# Mutating a nanobody against the sulfur carrier protein ThiS

The target was the sulfur carrier protein ThiS from Bacteroidales.

Target sequence: MRITINNQPVELSGEYITIAQLMTERGVKSGGTAIALNNRIVRHENWETTKLNEGDSITLISAAFGG

Starting nanobody, numbered sequentially along the chain: QVQLQESGGGLVQAGGSLRLSCAASGHTSSINFAGWFRQAPGKEREFVGAILISTGDTSYADSVKDRFTISRDNAKNTVYLEMNNLKPEDTAVYYCAALSNYPPNSGGYHALKYWGQGTQVTVSS

Predicted complex (target, then binder):
Amino acid sequence: MRITINNQPVELSGEYITIAQLMTERGVKSGGTAIALNNRIVRHENWETTKLNEGDSITLISAAFGG
Amino acid sequence: QVQLQESGGGLVQAGGSLRLSCAASGHTSSINFAGWFRQAPGKEREFVGAILISTGDTSYADSVKDRFTISRDNAKNTVYLEMNNLKPEDTAVYYCAALSNYPPNSGGYHALKYWGQGTQVTVSS
Repeated sequence: MRITINNQPVELSGEYITIAQLMTERGVKSGGTAIALNNRIVRHENWETTKLNEGDSITLISAAFGG
Repeated sequence: QVQLQESGGGLVQAGGSLRLSCAASGHTSSINFAGWFRQAPGKEREFVGAILISTGDTSYADSVKDRFTISRDNAKNTVYLEMNNLKPEDTAVYYCAALSNYPPNSGGYHALKYWGQGTQVTVSS
């Protein structure tokens, strides 16, 4: 499955991938992060239930400066 | 190269209202995603609300839903946070943030985040 994150192409494998799982894999800390999926903002409480599909576009801003 | 400048913070009594402004300058046409974050003393910076510039879509943290509104003035390159029915727990430094696709040749990992300096909001009981 191919998606983009902040205009960067990313290849994902797996049957069912949520925003929460993707953020954990990429080391993005919970809290202080804003995410949009396909021009629609996704609130933090919906990350665990928001499934990713082929061609999805993710935009994010994280408050963490260290990492 | 984008600069964000916040204004409108101050001291207000509980139940009162304030409007924060985030004025953007520089290569502002590349900005599509902007948001408000806040940090109370001793706490991590937390999401308050965000706006997608291209669609006008907004979302808010549950703690501020129905009390805070984000809007934009395209002519002034300014994003606002209107805060109503303020509570003491809203006391924090409020930060504006934006994501720019500049420089576009650098790809998504080289997209730059911009932050304002923060503006203090203090809500007295």

All structures and changes in binding described here were predicted, and none was measured.

## The CDR2 and CDR3 loops

For T55H, L99N, G107Q and G108S in trial 1, the model expected binding to fall relative to the starting nanobody, the first reference. Binder L99 in CDR3 had packed against target I61, while the other positions made little or no contact. The variant could not be placed with confidence. A polar amide probably suited isoleucine poorly, although replacing flexible glycines may also have strained CDR3.

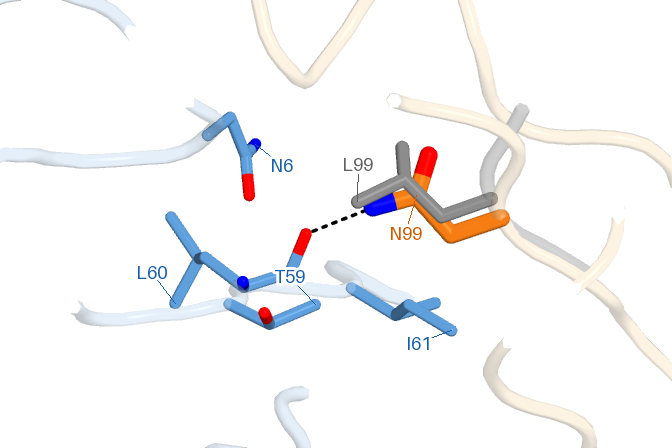
Binder L99N near target N6, T59, L60 and I61, with the old side chain gray, the new one orange and target residues blue. Dashes in these pictures mark polar contacts in a single prediction; only those that persist from model to model count as bonds in the text.

Trial 2 compared A50M, L52S, D57H and A98K with the reference, and the computed outcome was negative for binding. In CDR2, L52 had covered target A36, N39, R40 and I41, and D57 had hydrogen-bonded to the I41 backbone. No reliable pose emerged. Serine offered much less hydrophobic surface than leucine, while methionine and lysine may have crowded spots where alanines had just grazed the target.

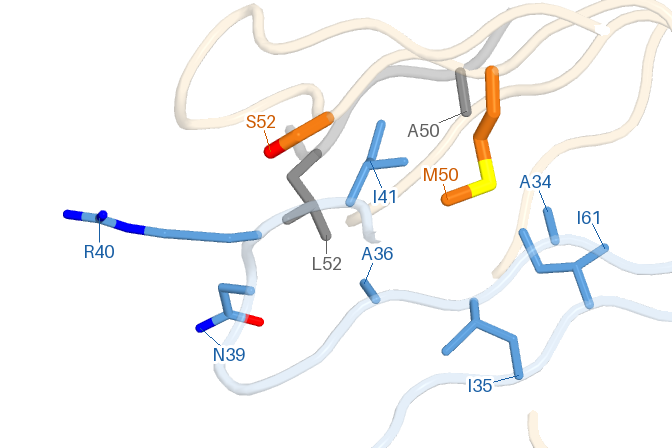
Binder L52S and A50M near target A34, A36, N39, R40 and I41.

I'd call S54T with S59N, trial 3, neutral for predicted binding. Binder position 54 had no lasting contact with either side chain. Asparagine at 59 kept serine's contact with target I41 and also reached R43, while binder A97 and W115 picked up target I61. The extra contacts brought no evident benefit, and the reference stayed.

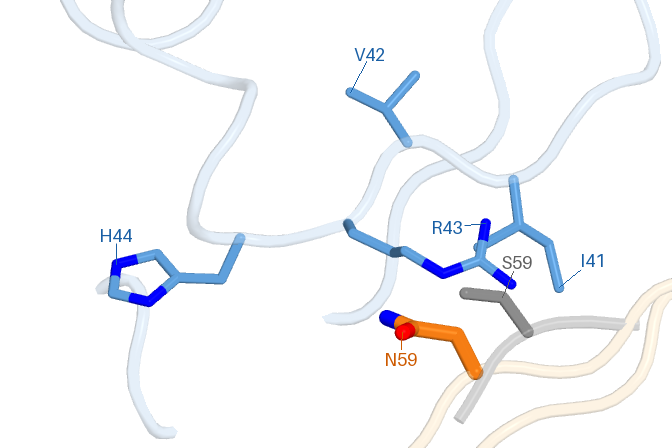
Binder S59N near target I41, V42, R43 and H44.

## Binder position 33 and the CDR2 edge

For F33L with G108T in trial 4, the model expected binding to hold, so neither was adopted. F33 in CDR1 had spanned target A34, I35, A36, I41, T59, L60 and I61, a mostly nonpolar patch. Leucine kept only T59, L60 and I61, and position 108 lost its faint contact with target Q8. Binder W115 gained target I61. A smaller hydrophobic residue seemed tolerable in this background.

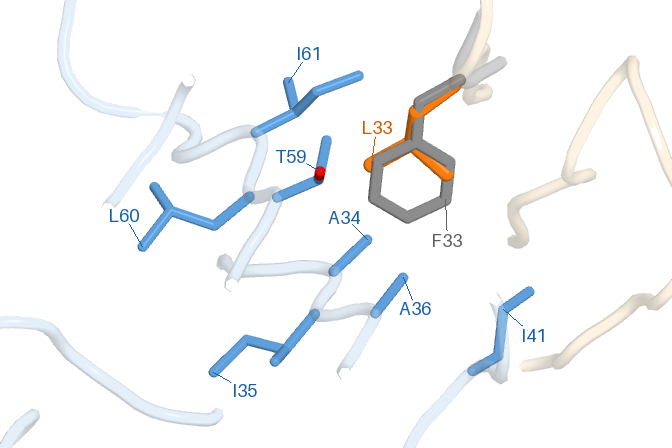
Binder F33L near target A34, A36, I41, T59, L60 and I61.

In trial 5, D57E with A111S came out positive for computed binding and became the reference. Glutamate kept aspartate's hydrogen bond to the target I41 backbone, and its longer side chain also packed against R40 and I41 and formed a salt bridge with R40. In CDR3, A111 had made no steady contact, whereas serine rested against target N6 and hydrogen-bonded to the N6 backbone and to N7. Both mutations found polar partners, so either could have contributed.

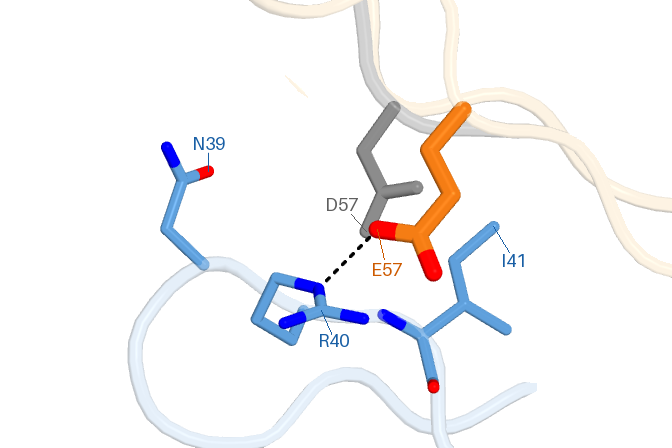
Binder D57E near target N39, R40 and I41.

I'd call F33N with T58S, trial 6, a heavy loser for predicted binding. Binder T58 had only brushed target I41, whereas F33 had covered the nonpolar patch from A34 to I61. The model found no convincing pose. I suspect F33N, since a small amide would replace little of the ring's hydrophobic surface.

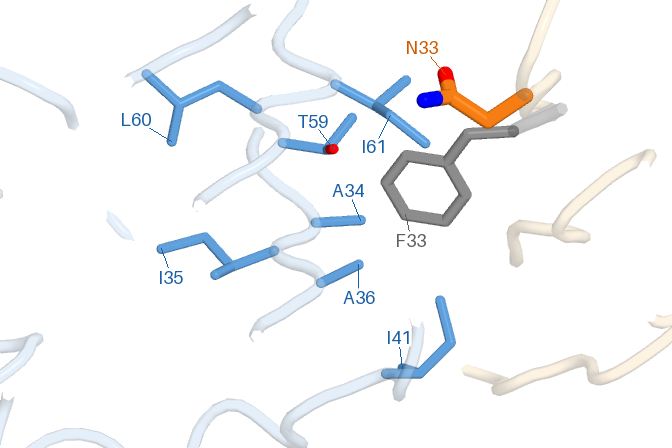
Binder F33N near target A34, I35, A36, I41, T59 and I61.

For L52F with E57Y in trial 7, the model expected binding to fall sharply. Both binder residues had lain against target R40 and I41, and the variant's placement was uncertain. Tyrosine lacked the charge for the R40 salt bridge, and two new rings may have been too bulky beside this target loop.

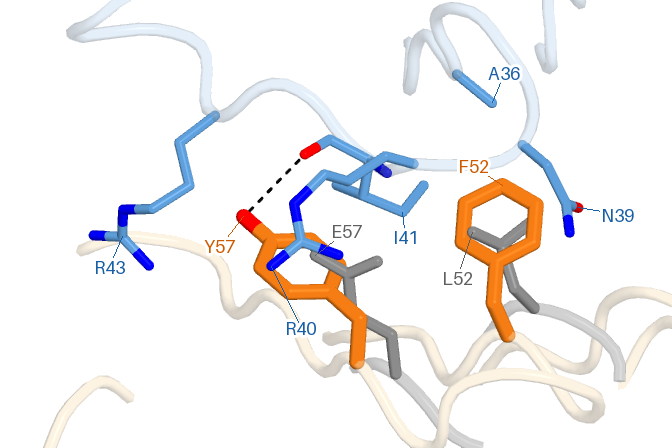
Binder L52F and E57Y near target A36, N39, R40 and I41.

Trial 8 set A50G with E57Y against the reference, and the computed outcome was strongly negative for binding, again without a trustworthy pose. Binder A50 had only skimmed target A34 and I41. With L52 intact this time, the missing acid opposite target R40 was the common suspect, though glycine could also have loosened the base of CDR2.

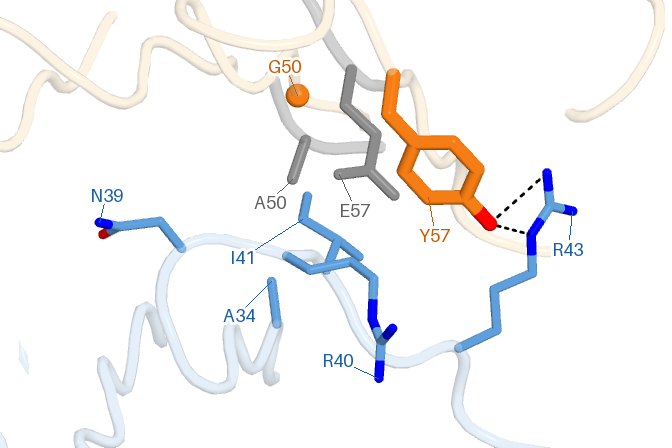
Binder E57Y and A50G near target A34, R40 and I41.

I'd call F33L, T58I, S59Y and S111T in trial 9 a big loser for modelled binding. No dependable pose came out. F33L had been tolerated earlier, which raised suspicion of its companions. Isoleucine and tyrosine added bulk next to target I41, and threonine's methyl group might have disturbed the hydrogen bonds serine had made to target N6 and N7.

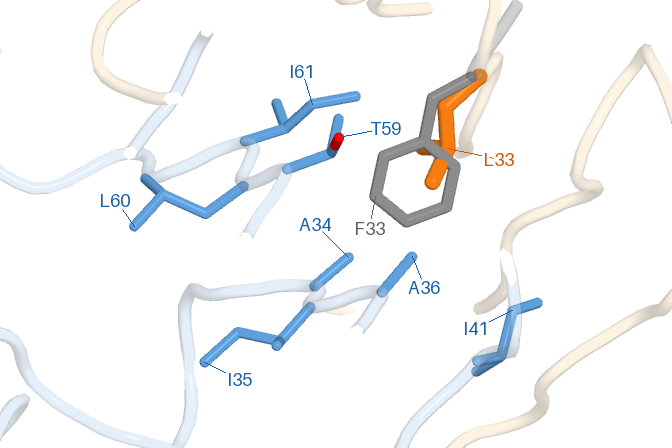
Binder F33L, laid onto the reference pose, near target A34, A36, I41, T59 and I61.

For F33N, A50P, T58A and L99M in trial 10, the model expected a steep drop in binding and could not settle on a pose. Asparagine again replaced the ring on the target's nonpolar patch, and proline may have distorted the binder's backbone at 50. Any effect of methionine, where L99 had packed against target N6 and I61, was impossible to separate.

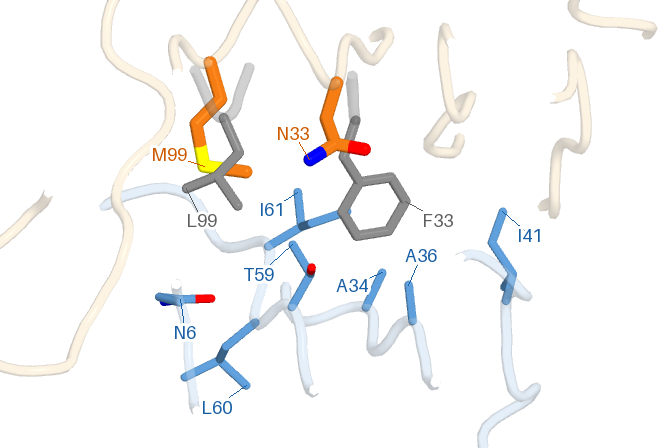
Binder F33N and L99M near target N6, A34, A36, I41, T59 and I61.

## Around target I61 and A36

In trial 11, T55S with K113L was strongly positive for computed binding and became the reference. Binder position 55 merely lost a glancing contact with target N39. K113 in CDR3 had packed against target I61 and hydrogen-bonded to the S62 backbone, and leucine kept only the packing. My inference is that a nonpolar neighbor suited I61 better than a charged one, which is costly to shield from water. Neither mutation was tested alone, however.

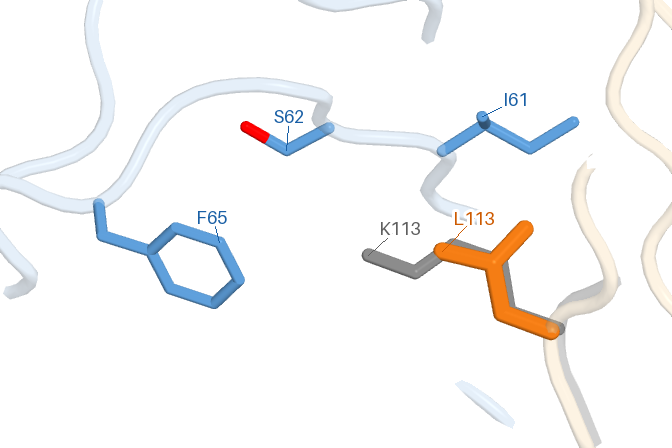
Binder K113L near target I61, S62 and F65.

I'd call F33Y with L99N, trial 12, a major loser for predicted binding. Tyrosine kept the ring's contacts and added a hydrogen bond to the target I35 backbone. L99 had packed against target N6, T59 and I61, whereas asparagine kept T59, hydrogen-bonded to N6 and the L60 backbone, and left I61. Binder S111 lost its bond to the target N6 backbone, and binder F47 lost target T33. The new hydrogen bonds apparently did not repay the cost of putting polar groups on a hydrophobic surface.

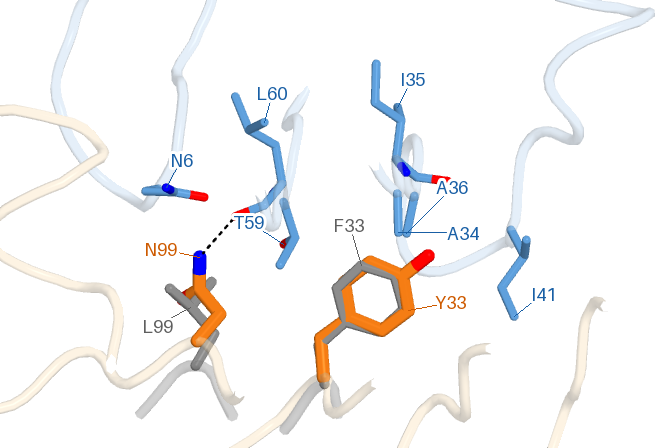
Binder F33Y and L99N near target N6, I35, A36, T59 and L60.

For L52R with S59Y in trial 13, the model expected binding to fall a long way, and the pose was unreliable. Arginine put a positive charge where leucine had lain against target A36, I41 and the positively charged R40. Tyrosine, as in trial 9, may have been too large for serine's spot beside target I41.

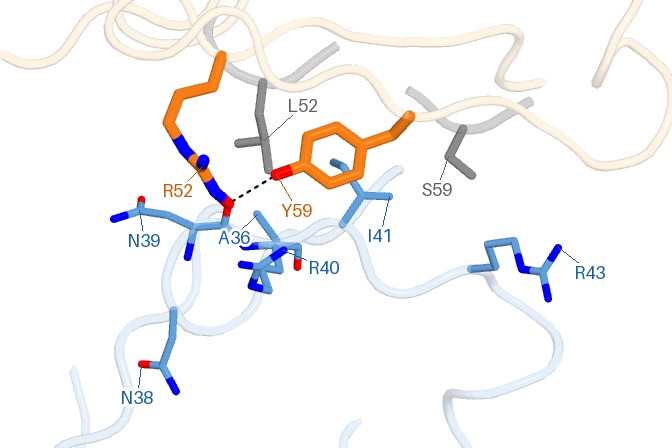
Binder L52R and S59Y near target A36, N39, R40, I41 and R43.

Trial 14 compared F33Y plus L52I with the reference, and the computed outcome was heavily negative for binding. This time tyrosine kept only target A36 and T59 and hydrogen-bonded to N39. Isoleucine kept target N39, R40 and I41 but lost A36. Binder E57 lost its packing against target R40 and its bond to the I41 backbone, and binder W115 left target I61. An added hydroxyl and a shifted branch seemed enough to upset a close fit.

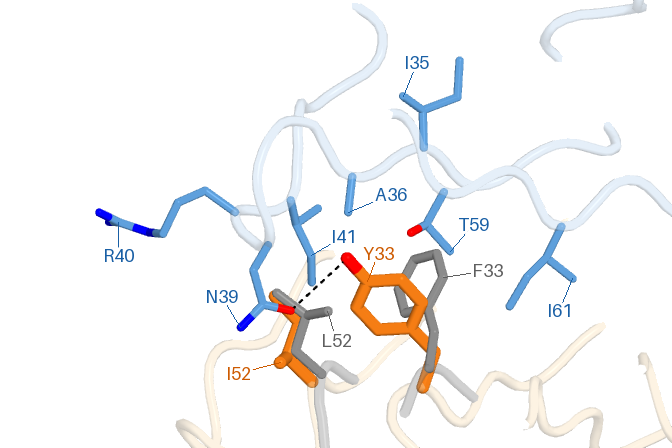
Binder F33Y and L52I near target I35, A36, N39, R40, I41 and T59.

I'd call F33M with H110T, trial 15, a severe loser for modelled binding. Methionine held target A36, T59 and I61 but gave up A34, I35 and I41. In CDR3, threonine packed against target Q8, to which histidine had hydrogen-bonded. The framework contacts shifted too: binder F47 lost a backbone hydrogen bond with target G31, and binder D62 lost its salt bridge with target R43, although binder T58 gained a bond to R43. A flexible chain may have seated the nanobody less well than a flat ring.

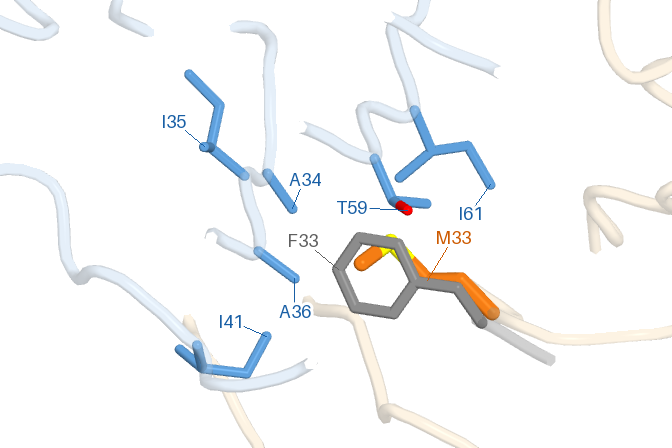
Binder F33M near target A34, I35, A36, I41, T59 and I61.

## CDR3 beside target N6, N7 and Q8

For S54R, P104T, S106T and H110T in trial 16, the model expected binding to rise, and this became the reference. Binder positions 54, 104 and 106 had no steady target contact before or after. T110 only grazed target N7 and Q8, giving up histidine's hydrogen bond, and binder W115 lost target I61. The contacts did not explain the gain. Still, H110T was tolerated here, which pointed to F33M as the likelier problem in trial 15.

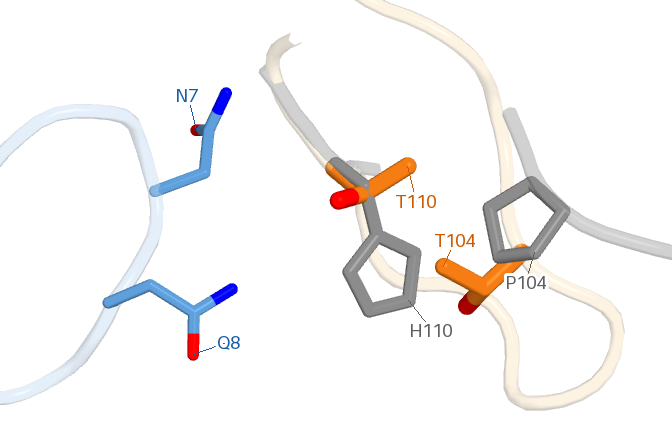
Binder H110T and P104T, shown with target N7 and Q8.

In trial 17, F33L with T110N was negative for computed binding. Asparagine restored a hydrogen bond to target Q8, and binder A97 and W115 gained target I61, but leucine covered only T59 and I61 of the ring's patch. Since F33L had been part of a neutral pair in trial 4, either its cost depended on the background or T110N contributed.

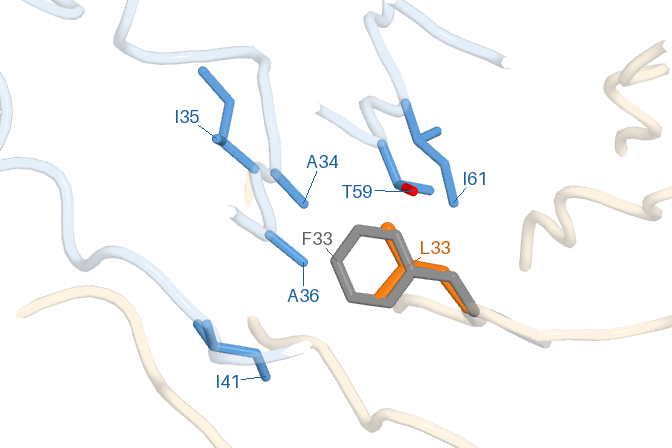
Binder F33L near target A34, I35, A36, I41, T59 and I61.

I'd call F33I, L52F, E57K and S111N in trial 18 a large loser for predicted binding, with no credible pose. Lysine put a like charge where glutamate had paired with target R40. The other mutations reshaped both hydrophobic residues over target A36 and I41 and enlarged the serine that had bonded to target N6 and N7, so several causes were plausible.

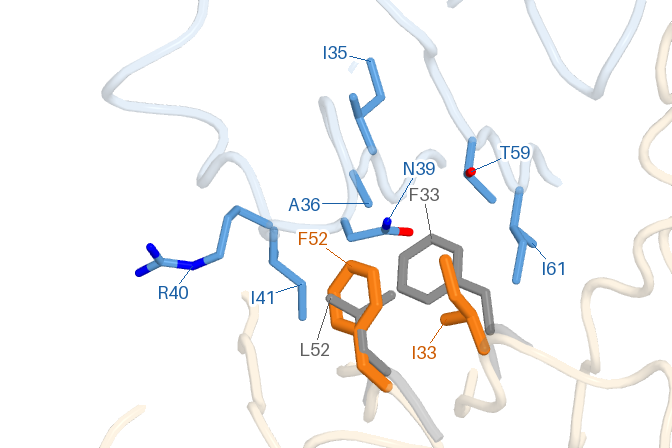
Binder F33I and L52F, laid onto the reference pose, near target A36, N39, R40, I41 and I61.

## What the predictions favored on ThiS

The best design came from trial 16 and carried S54R, T55S, D57E, P104T, S106T, H110T, A111S and K113L. Its interface was modelled with confidence, and its predicted binding was far better than that of the start.

Final sequence: QVQLQESGGGLVQAGGSLRLSCAASGHTSSINFAGWFRQAPGKEREFVGAILIRSGETSYADSVKDRFTISRDNAKNTVYLEMNNLKPEDTAVYYCAALSNYPTNTGGYTSLLYWGQGTQVTVSS

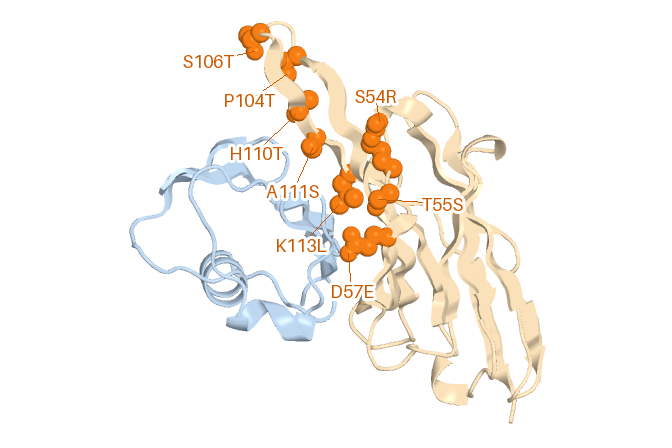
The whole final complex, with the target pale blue, the binder pale orange and side chains that differ from the start as orange spheres.

The predictions favored hydrophobic cover over target A34, A36, I41 and I61, supplied by phenylalanine at binder position 33 and leucines at 52, 99 and 113. Binder framework residues F37, F47 and W115, never mutated, extended that cover toward target G32 and A63.

Around the rim, they favored glutamate at binder position 57 opposite target R40, a small polar residue at 59 beside target I41, and serine at 111 for target N6 and N7. A hydrogen bond to target Q8 appeared dispensable.

Because mutations always came in groups, the warnings are inferences. The predictions argued against polar groups at binder positions 33 and 99, any replacement tried for L52, loss of the acid at 57, and tyrosine at 59. Above all, they disfavored trading hydrophobic packing for extra hydrogen bonds.